Mutations in a helical minibinder against an archease domain-containing protein

The starting design was a minibinder of 75 residues that lay with its second and third helices against an archease domain-containing protein from unclassified candidate division Zixibacteria. Nothing here was measured in an experiment: all structures and binding effects are computational predictions.

Target sequence: MPYKYTDIYSTADVGMIVTGRSLNELFADAALGLTEVVVDLEGLDDGRQIDIELEADSLDDLFFIWLSEVVYHKDADSFLVKKVNVNIETVGRIKLKAELYGDTIDPLRHTLKVDVKAVTLYRLKVEQINDHWRGEAVFDL

Starting binder: DKLKEMFKKKLKEMLEKLEEAGKSGKYVKYFERQFKRLFKHAKKENPDYREENLKYYFKIAKYWFNRVNIFIKQQ

Here is the predicted structure of the unmutated complex.
């Protein structure tokens, strides 16, 4: 599994650790890991599309902004992410362009679990480990 | 508490912009909750408001102010 949830879980928090062979893969899998806190991915269609462009001064900042955008579109647009194409450029200012494919929240079709209300900066980090990437984030439930 | 008052003032200004733009009350409440979560996490991690944690405050606040501005422009 490209992501796992930590047992450092209070009644109001869940942690997530993500790994990927590239930054693009790490960010894509992180969005899916966040979504799977909220819903079983298996039941989602991918017929809706949202495009996102982001810039940040660091990978940690980009990771926070990225995950916060996923939460925002879930809350504002009822959008659940099923598939992600991500391209990250790190020359100069760090830039992300992404195509997010997913579904509109529908309690009759979807197995809803627990809501993610916000992304925190607690333990939030993106780091390269040898030839792969590791990301960590904690979510408010 | 000078920084806390500064954030409260900015929050009030942002919420007024949302209302002036004719956005529904549910979105006003949504953004207000996001800023309140900001204060909760900052208090939990830095009860003494040290400078390094102020940078985290500014990062989160900057995101949400920018997100509000984008939302206001979307009609």

The binder covered a target helix and the strands and loop beside it. From helix 2, Tyr27, Tyr30 and Phe31 gathered around target Tyr72, Asp75 and Ala76, while binder Gln34, Arg37 and His41 faced the region of target Lys117 and Asp140. From helix 3, Tyr56 and Ile60 covered the nonpolar patch formed by target Phe64 and Leu121, and binder Tyr63 lay along the target helix. Binder Lys59 and Arg67 formed salt bridges with target Asp61 and Glu69, respectively. Each step was compared with the parent sequence, meaning the best design up to that point.

The first variant, I60K, was predicted to bind the target far worse. Binder Ile60 had rested against target Phe64 and Leu121, and with lysine there the binder could not be placed reliably. The likely cause was the cost of burying a charge against two hydrophobic side chains.

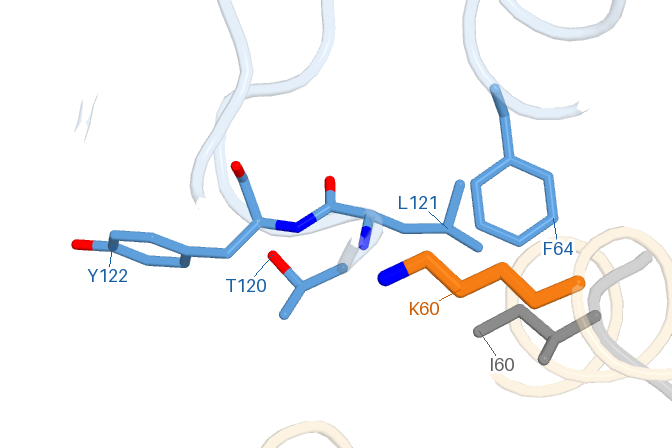
I60K laid onto the earlier design's pose, with the old side chain in gray, the new one in orange, and target Phe64, Thr120, Leu121 and Tyr122 in blue. Dashes in these pictures mark polar contacts in a single prediction; the description keeps to bonds found in a majority of the models.

With Y27M, the modelled binder held the target much more firmly. The tyrosine had touched target Ala76 and hydrogen-bonded to its backbone, whereas methionine spread across target Tyr72, Asp75 and Ala76. Binder Lys26 gained a hydrogen bond to the backbone of target Asp75, and binder Arg33 and Gln34 settled against target Lys117 and Ala118, although some other helix 2 contacts were lost. The flexible, unbranched side chain probably fitted this end of the target helix better than a rigid ring. Y27M was carried forward into the parent sequence.

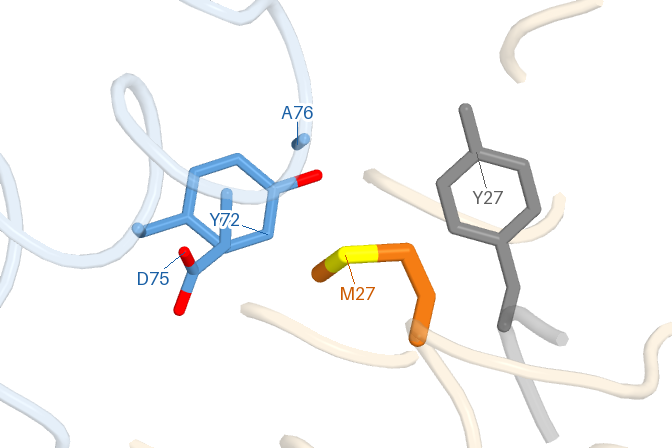
Y27M beside target Tyr72, Asp75 and Ala76.

In the presence of R33Y, predicted binding appeared diminished. Binder Arg33 had lain against target Lys117, which the tyrosine only grazed, and the hydrogen bond from binder Lys26 disappeared. Despite their like charges, arginine and lysine can pack through their long hydrocarbon stems, and a ring may have been unable to do the same here.

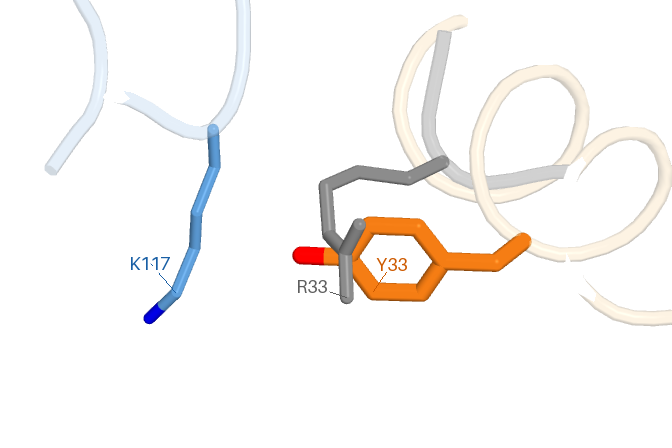
R33Y beside target Lys117.

R67L was a probable impairment in the prediction, and a large one. Binder Arg67 had both paired with target Glu69 and leaned on target Tyr72, and the leucine variant had no dependable binding position. Leucine is shorter and uncharged, which suggested that this site needed the arginine's reach, its charge or both.

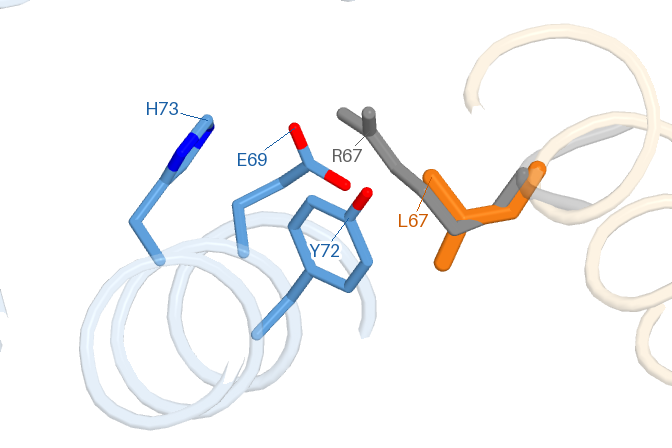
R67L laid onto the earlier design's pose, with target Glu69, Tyr72 and His73.

Y63H yielded a binder expected to grip the target far less firmly than the parent sequence. Binder Tyr63 had covered target Ile65 and Ser68 and hydrogen-bonded to target Glu69. Histidine touched target Ile65 and Glu69 but lost both the serine contact and the hydrogen bond. Its smaller, more polar ring probably could not span the same stretch of helix.

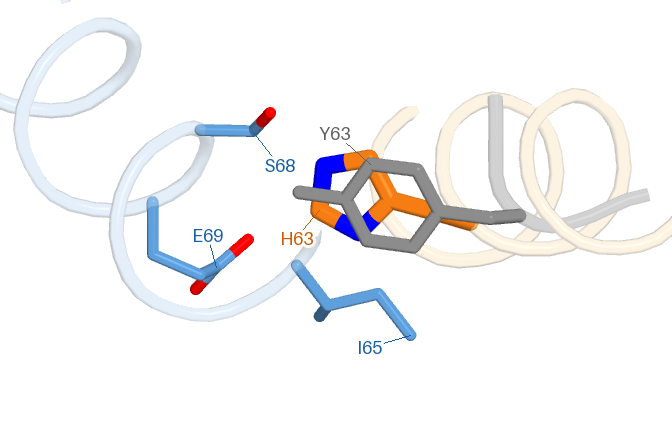
Y63H with target Ile65, Ser68 and Glu69.

As for the H41L variant, it was computed to bind far worse. In the parent sequence, binder His41 sat against target Leu121, so another leucine might have seemed a natural partner, yet no trustworthy arrangement of the complex emerged. The histidine's flat shape or polarity may have mattered, but its contacts did not explain so large a loss.

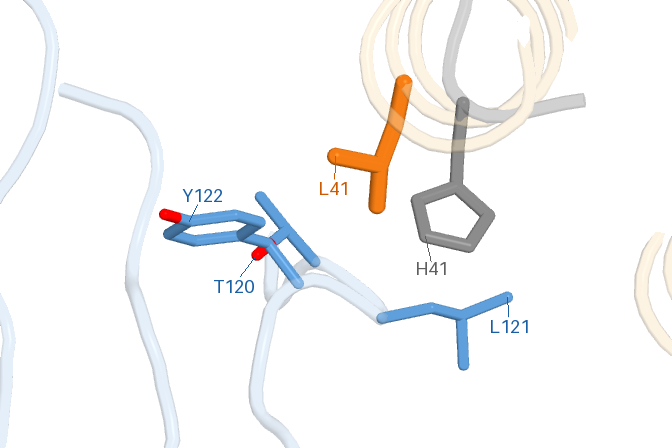
H41L near target Thr120, Leu121 and Tyr122.

With Y56L, the binder was predicted to hold the target much less firmly. Leucine kept the tyrosine's contact with target Leu121 and added one with target Asp61, while further along helix 3, binder Trp64 parted from target Phe64. These changes offered no clear explanation, though a broad aromatic ring may have supported this end of the interface better.

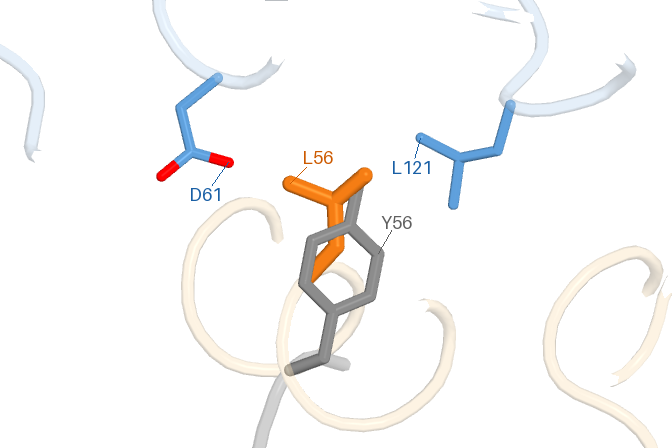
Y56L with target Asp61 and Leu121.

With R67V present, computed binding appeared greatly diminished. As with leucine, the binder could not be positioned with confidence. Valine could offer no salt bridge to target Glu69 and little reach toward target Tyr72, strengthening the inference that a long, positively charged side chain suited this spot.

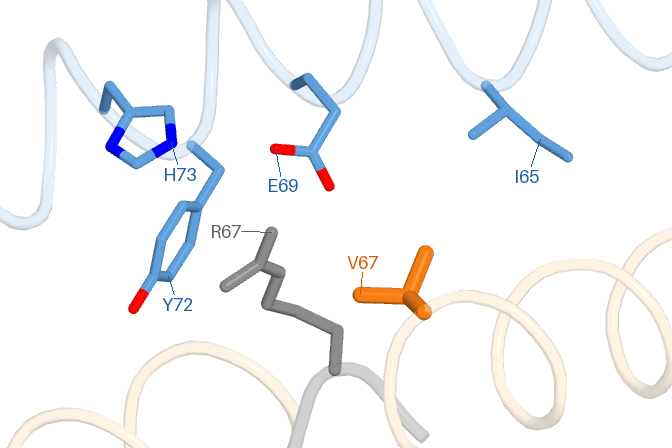
R67V with target Ile65, Glu69, Tyr72 and His73.

H41Y came out of the modelling as a probable impairment. The tyrosine met target Thr120, where histidine had met target Leu121, and binder Lys26 and Trp64 lost their contacts with target Asp75 and Phe64. A ring was tolerated better than leucine had been, but this larger one may have disturbed how the helices sat.

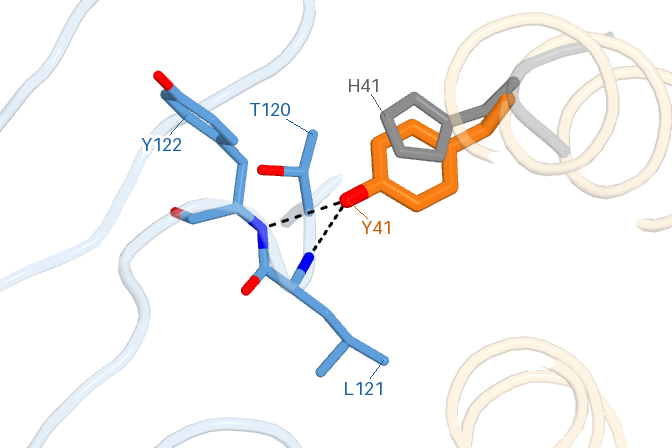
H41Y, with the old binder laid onto the new pose, near target Thr120, Leu121 and Tyr122.

Y63W gave a binder predicted to grip far less firmly than the parent sequence. Tryptophan covered target Ile65, Ser68 and Glu69 but did not reproduce the tyrosine's hydrogen bond to the glutamate. Coverage alone seemed insufficient, and the bulkier ring may also have fitted awkwardly.

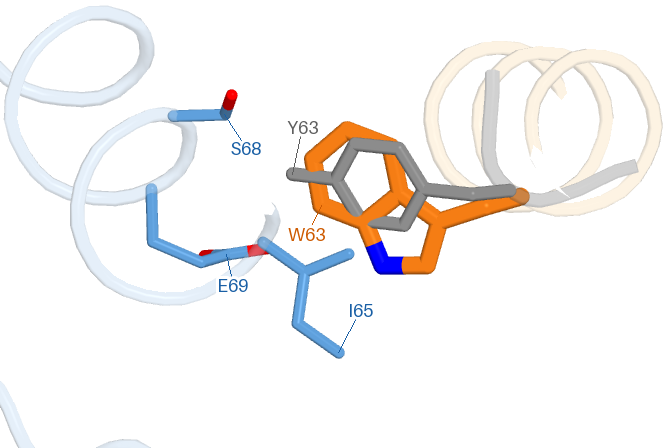
Y63W against target Ile65, Ser68 and Glu69.

The I60N variant bound the target worse in the prediction. Asparagine kept the isoleucine's contact with target Phe64 and also reached target Leu121, while several helix 2 contacts were rearranged. A polar amide was presumably a poor match for this hydrophobic patch, though less disruptive than the charged lysine.

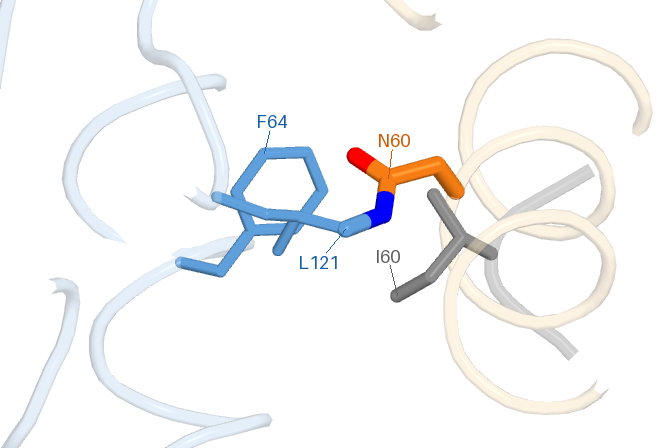
I60N with target Phe64 and Leu121.

With K4I, the modelled binder held the target less firmly. This position lay in binder helix 1, and neither side chain made lasting contact with the target. The interface did not account for the result, although an effect on the binder's own fold was possible.

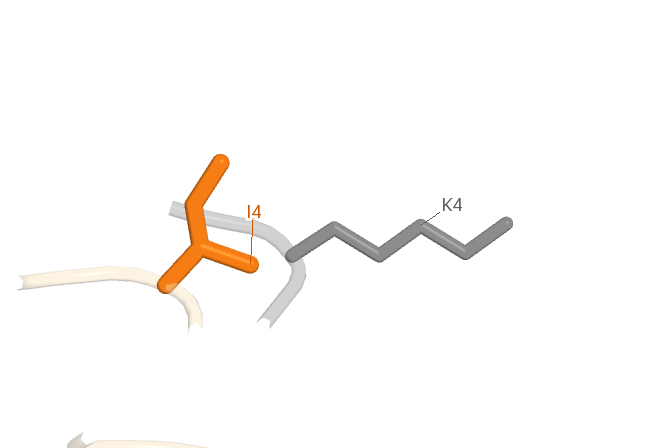
K4I, with no target residue close enough to be drawn.

In the presence of F31I, predicted binding appeared sharply diminished. Binder Phe31 had pressed against target Tyr72, whereas isoleucine found no consistent partner. The binder shifted, gaining some contacts elsewhere while its Met27 came away from target Asp75 and Ala76. The pairing of aromatic rings therefore seemed to help anchor this part of helix 2.

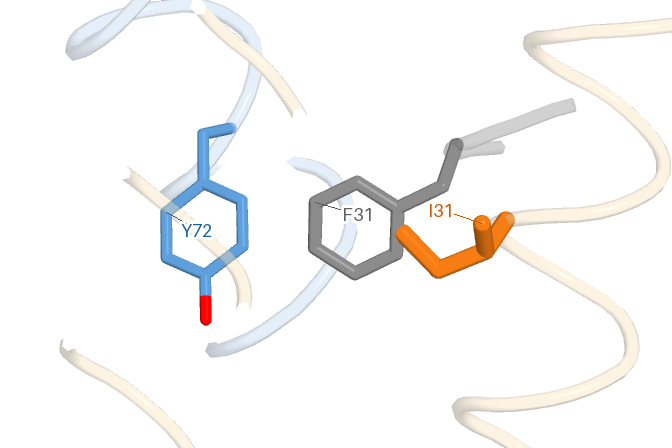
F31I beside target Tyr72.

M27L was computed to be a probable impairment. Leucine retained the contact with target Ala76 but not those with target Tyr72 and Asp75. The binder moved, and its Lys26 lost the hydrogen bond to the target backbone. Since leucine is also hydrophobic, methionine's advantage probably lay in its length and flexibility.

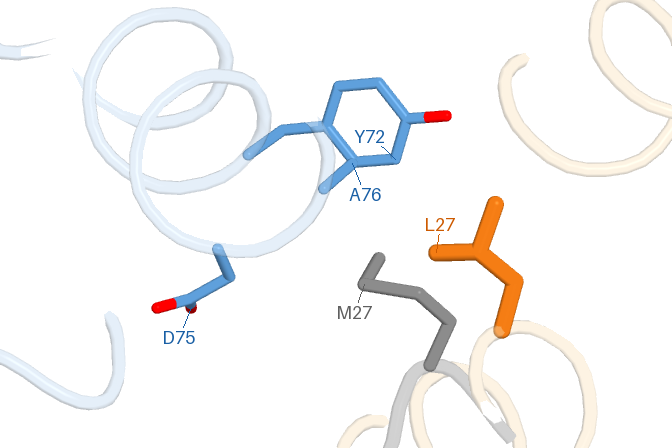
M27L with target Tyr72, Asp75 and Ala76.

Y63F produced a binder expected to grip less firmly than the parent sequence. Removing only the hydroxyl left the ring on target Ile65, without the hydrogen bond to target Glu69 or the contact with target Ser68. The penalty was smaller than for histidine or tryptophan, suggesting that both the hydroxyl and the size of the ring contributed.

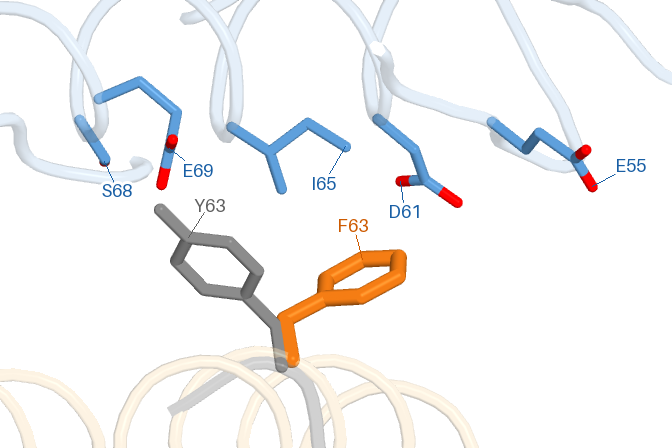
Y63F with target Glu55, Asp61, Ile65, Ser68 and Glu69.

For the R33F variant, the prediction was weaker binding. Like tyrosine, phenylalanine only brushed target Lys117, where arginine had packed against it. The binder also shifted, bringing its Arg37 close to that lysine's like charge and drawing its Lys26 and Met27 off target Asp75. Neither ring seemed able to replace the long, flexible arginine.

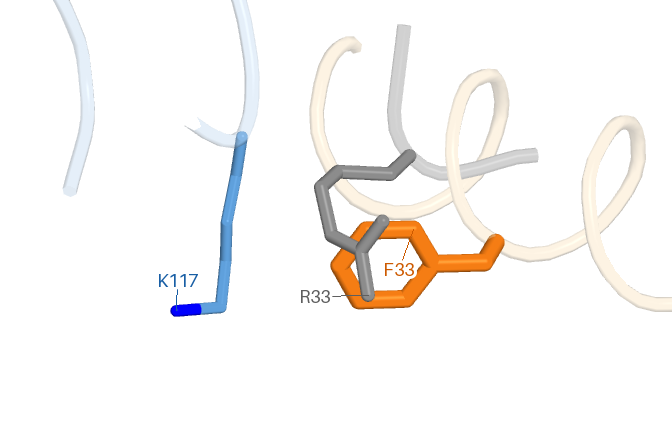
R33F beside target Lys117.

With Y30F, the binder was predicted to hold the target more firmly. Binder Tyr30 had rested on target Tyr72 and Asp75 and hydrogen-bonded to the backbone of the former. Phenylalanine gave up that bond, kept both packing contacts and added target Val71. Elsewhere, binder Arg67 gained a hydrogen bond to target His73, and binder Trp64 left target Phe64. Without the hydroxyl, the ring could probably settle closer to nonpolar surface. Y30F was carried forward alongside Y27M.

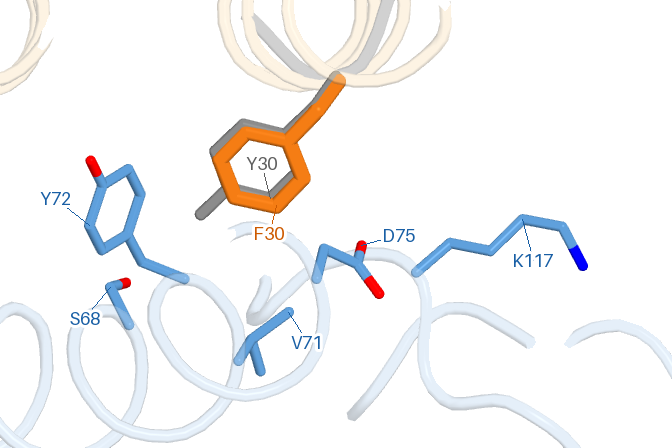
Y30F with target Ser68, Val71, Tyr72, Asp75 and Lys117.

The best design overall was Y27M/Y30F, which had a confidently modelled interface and was predicted to bind far better than the starting design.

Final binder: DKLKEMFKKKLKEMLEKLEEAGKSGKMVKFFERQFKRLFKHAKKENPDYREENLKYYFKIAKYWFNRVNIFIKQQ

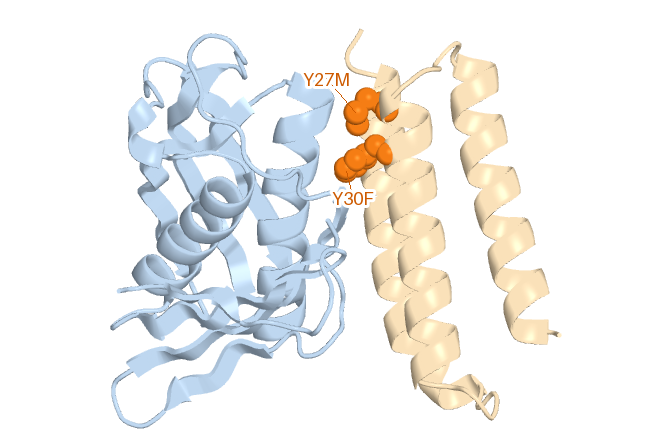
The whole final complex, with the target in pale blue, the binder in pale orange and the Y27M/Y30F side chains as orange spheres.

The predictions favored well-fitted nonpolar side chains around target Val71, Tyr72, Asp75 and Ala76: a flexible methionine at binder position 27 and phenylalanines at 30 and 31. Along the target helix, they favored binder Tyr63 and Arg67, each combining packing with a polar bond to target Glu69. Over target Phe64 and Leu121, they preferred the binder's hydrophobic Ile60, aromatic Tyr56 and compact His41, and beside target Lys117 they preferred the binder's long Arg33. Salt bridges from binder Arg37 to target Asp140 and from binder Lys59 to target Asp57 and Asp61 were also part of the modelled interface, although those positions were never varied.

The changes to avoid, by the same predictions, were charge or polarity at binder position 60, short aliphatic residues at 67, rings at 33, and branched aliphatic residues in place of the rings at 31, 41 and 56. Hydroxyl groups had to be judged site by site: predicted binding was better with one at binder position 63, facing a carboxylate, and without one at position 30, beside nonpolar surface.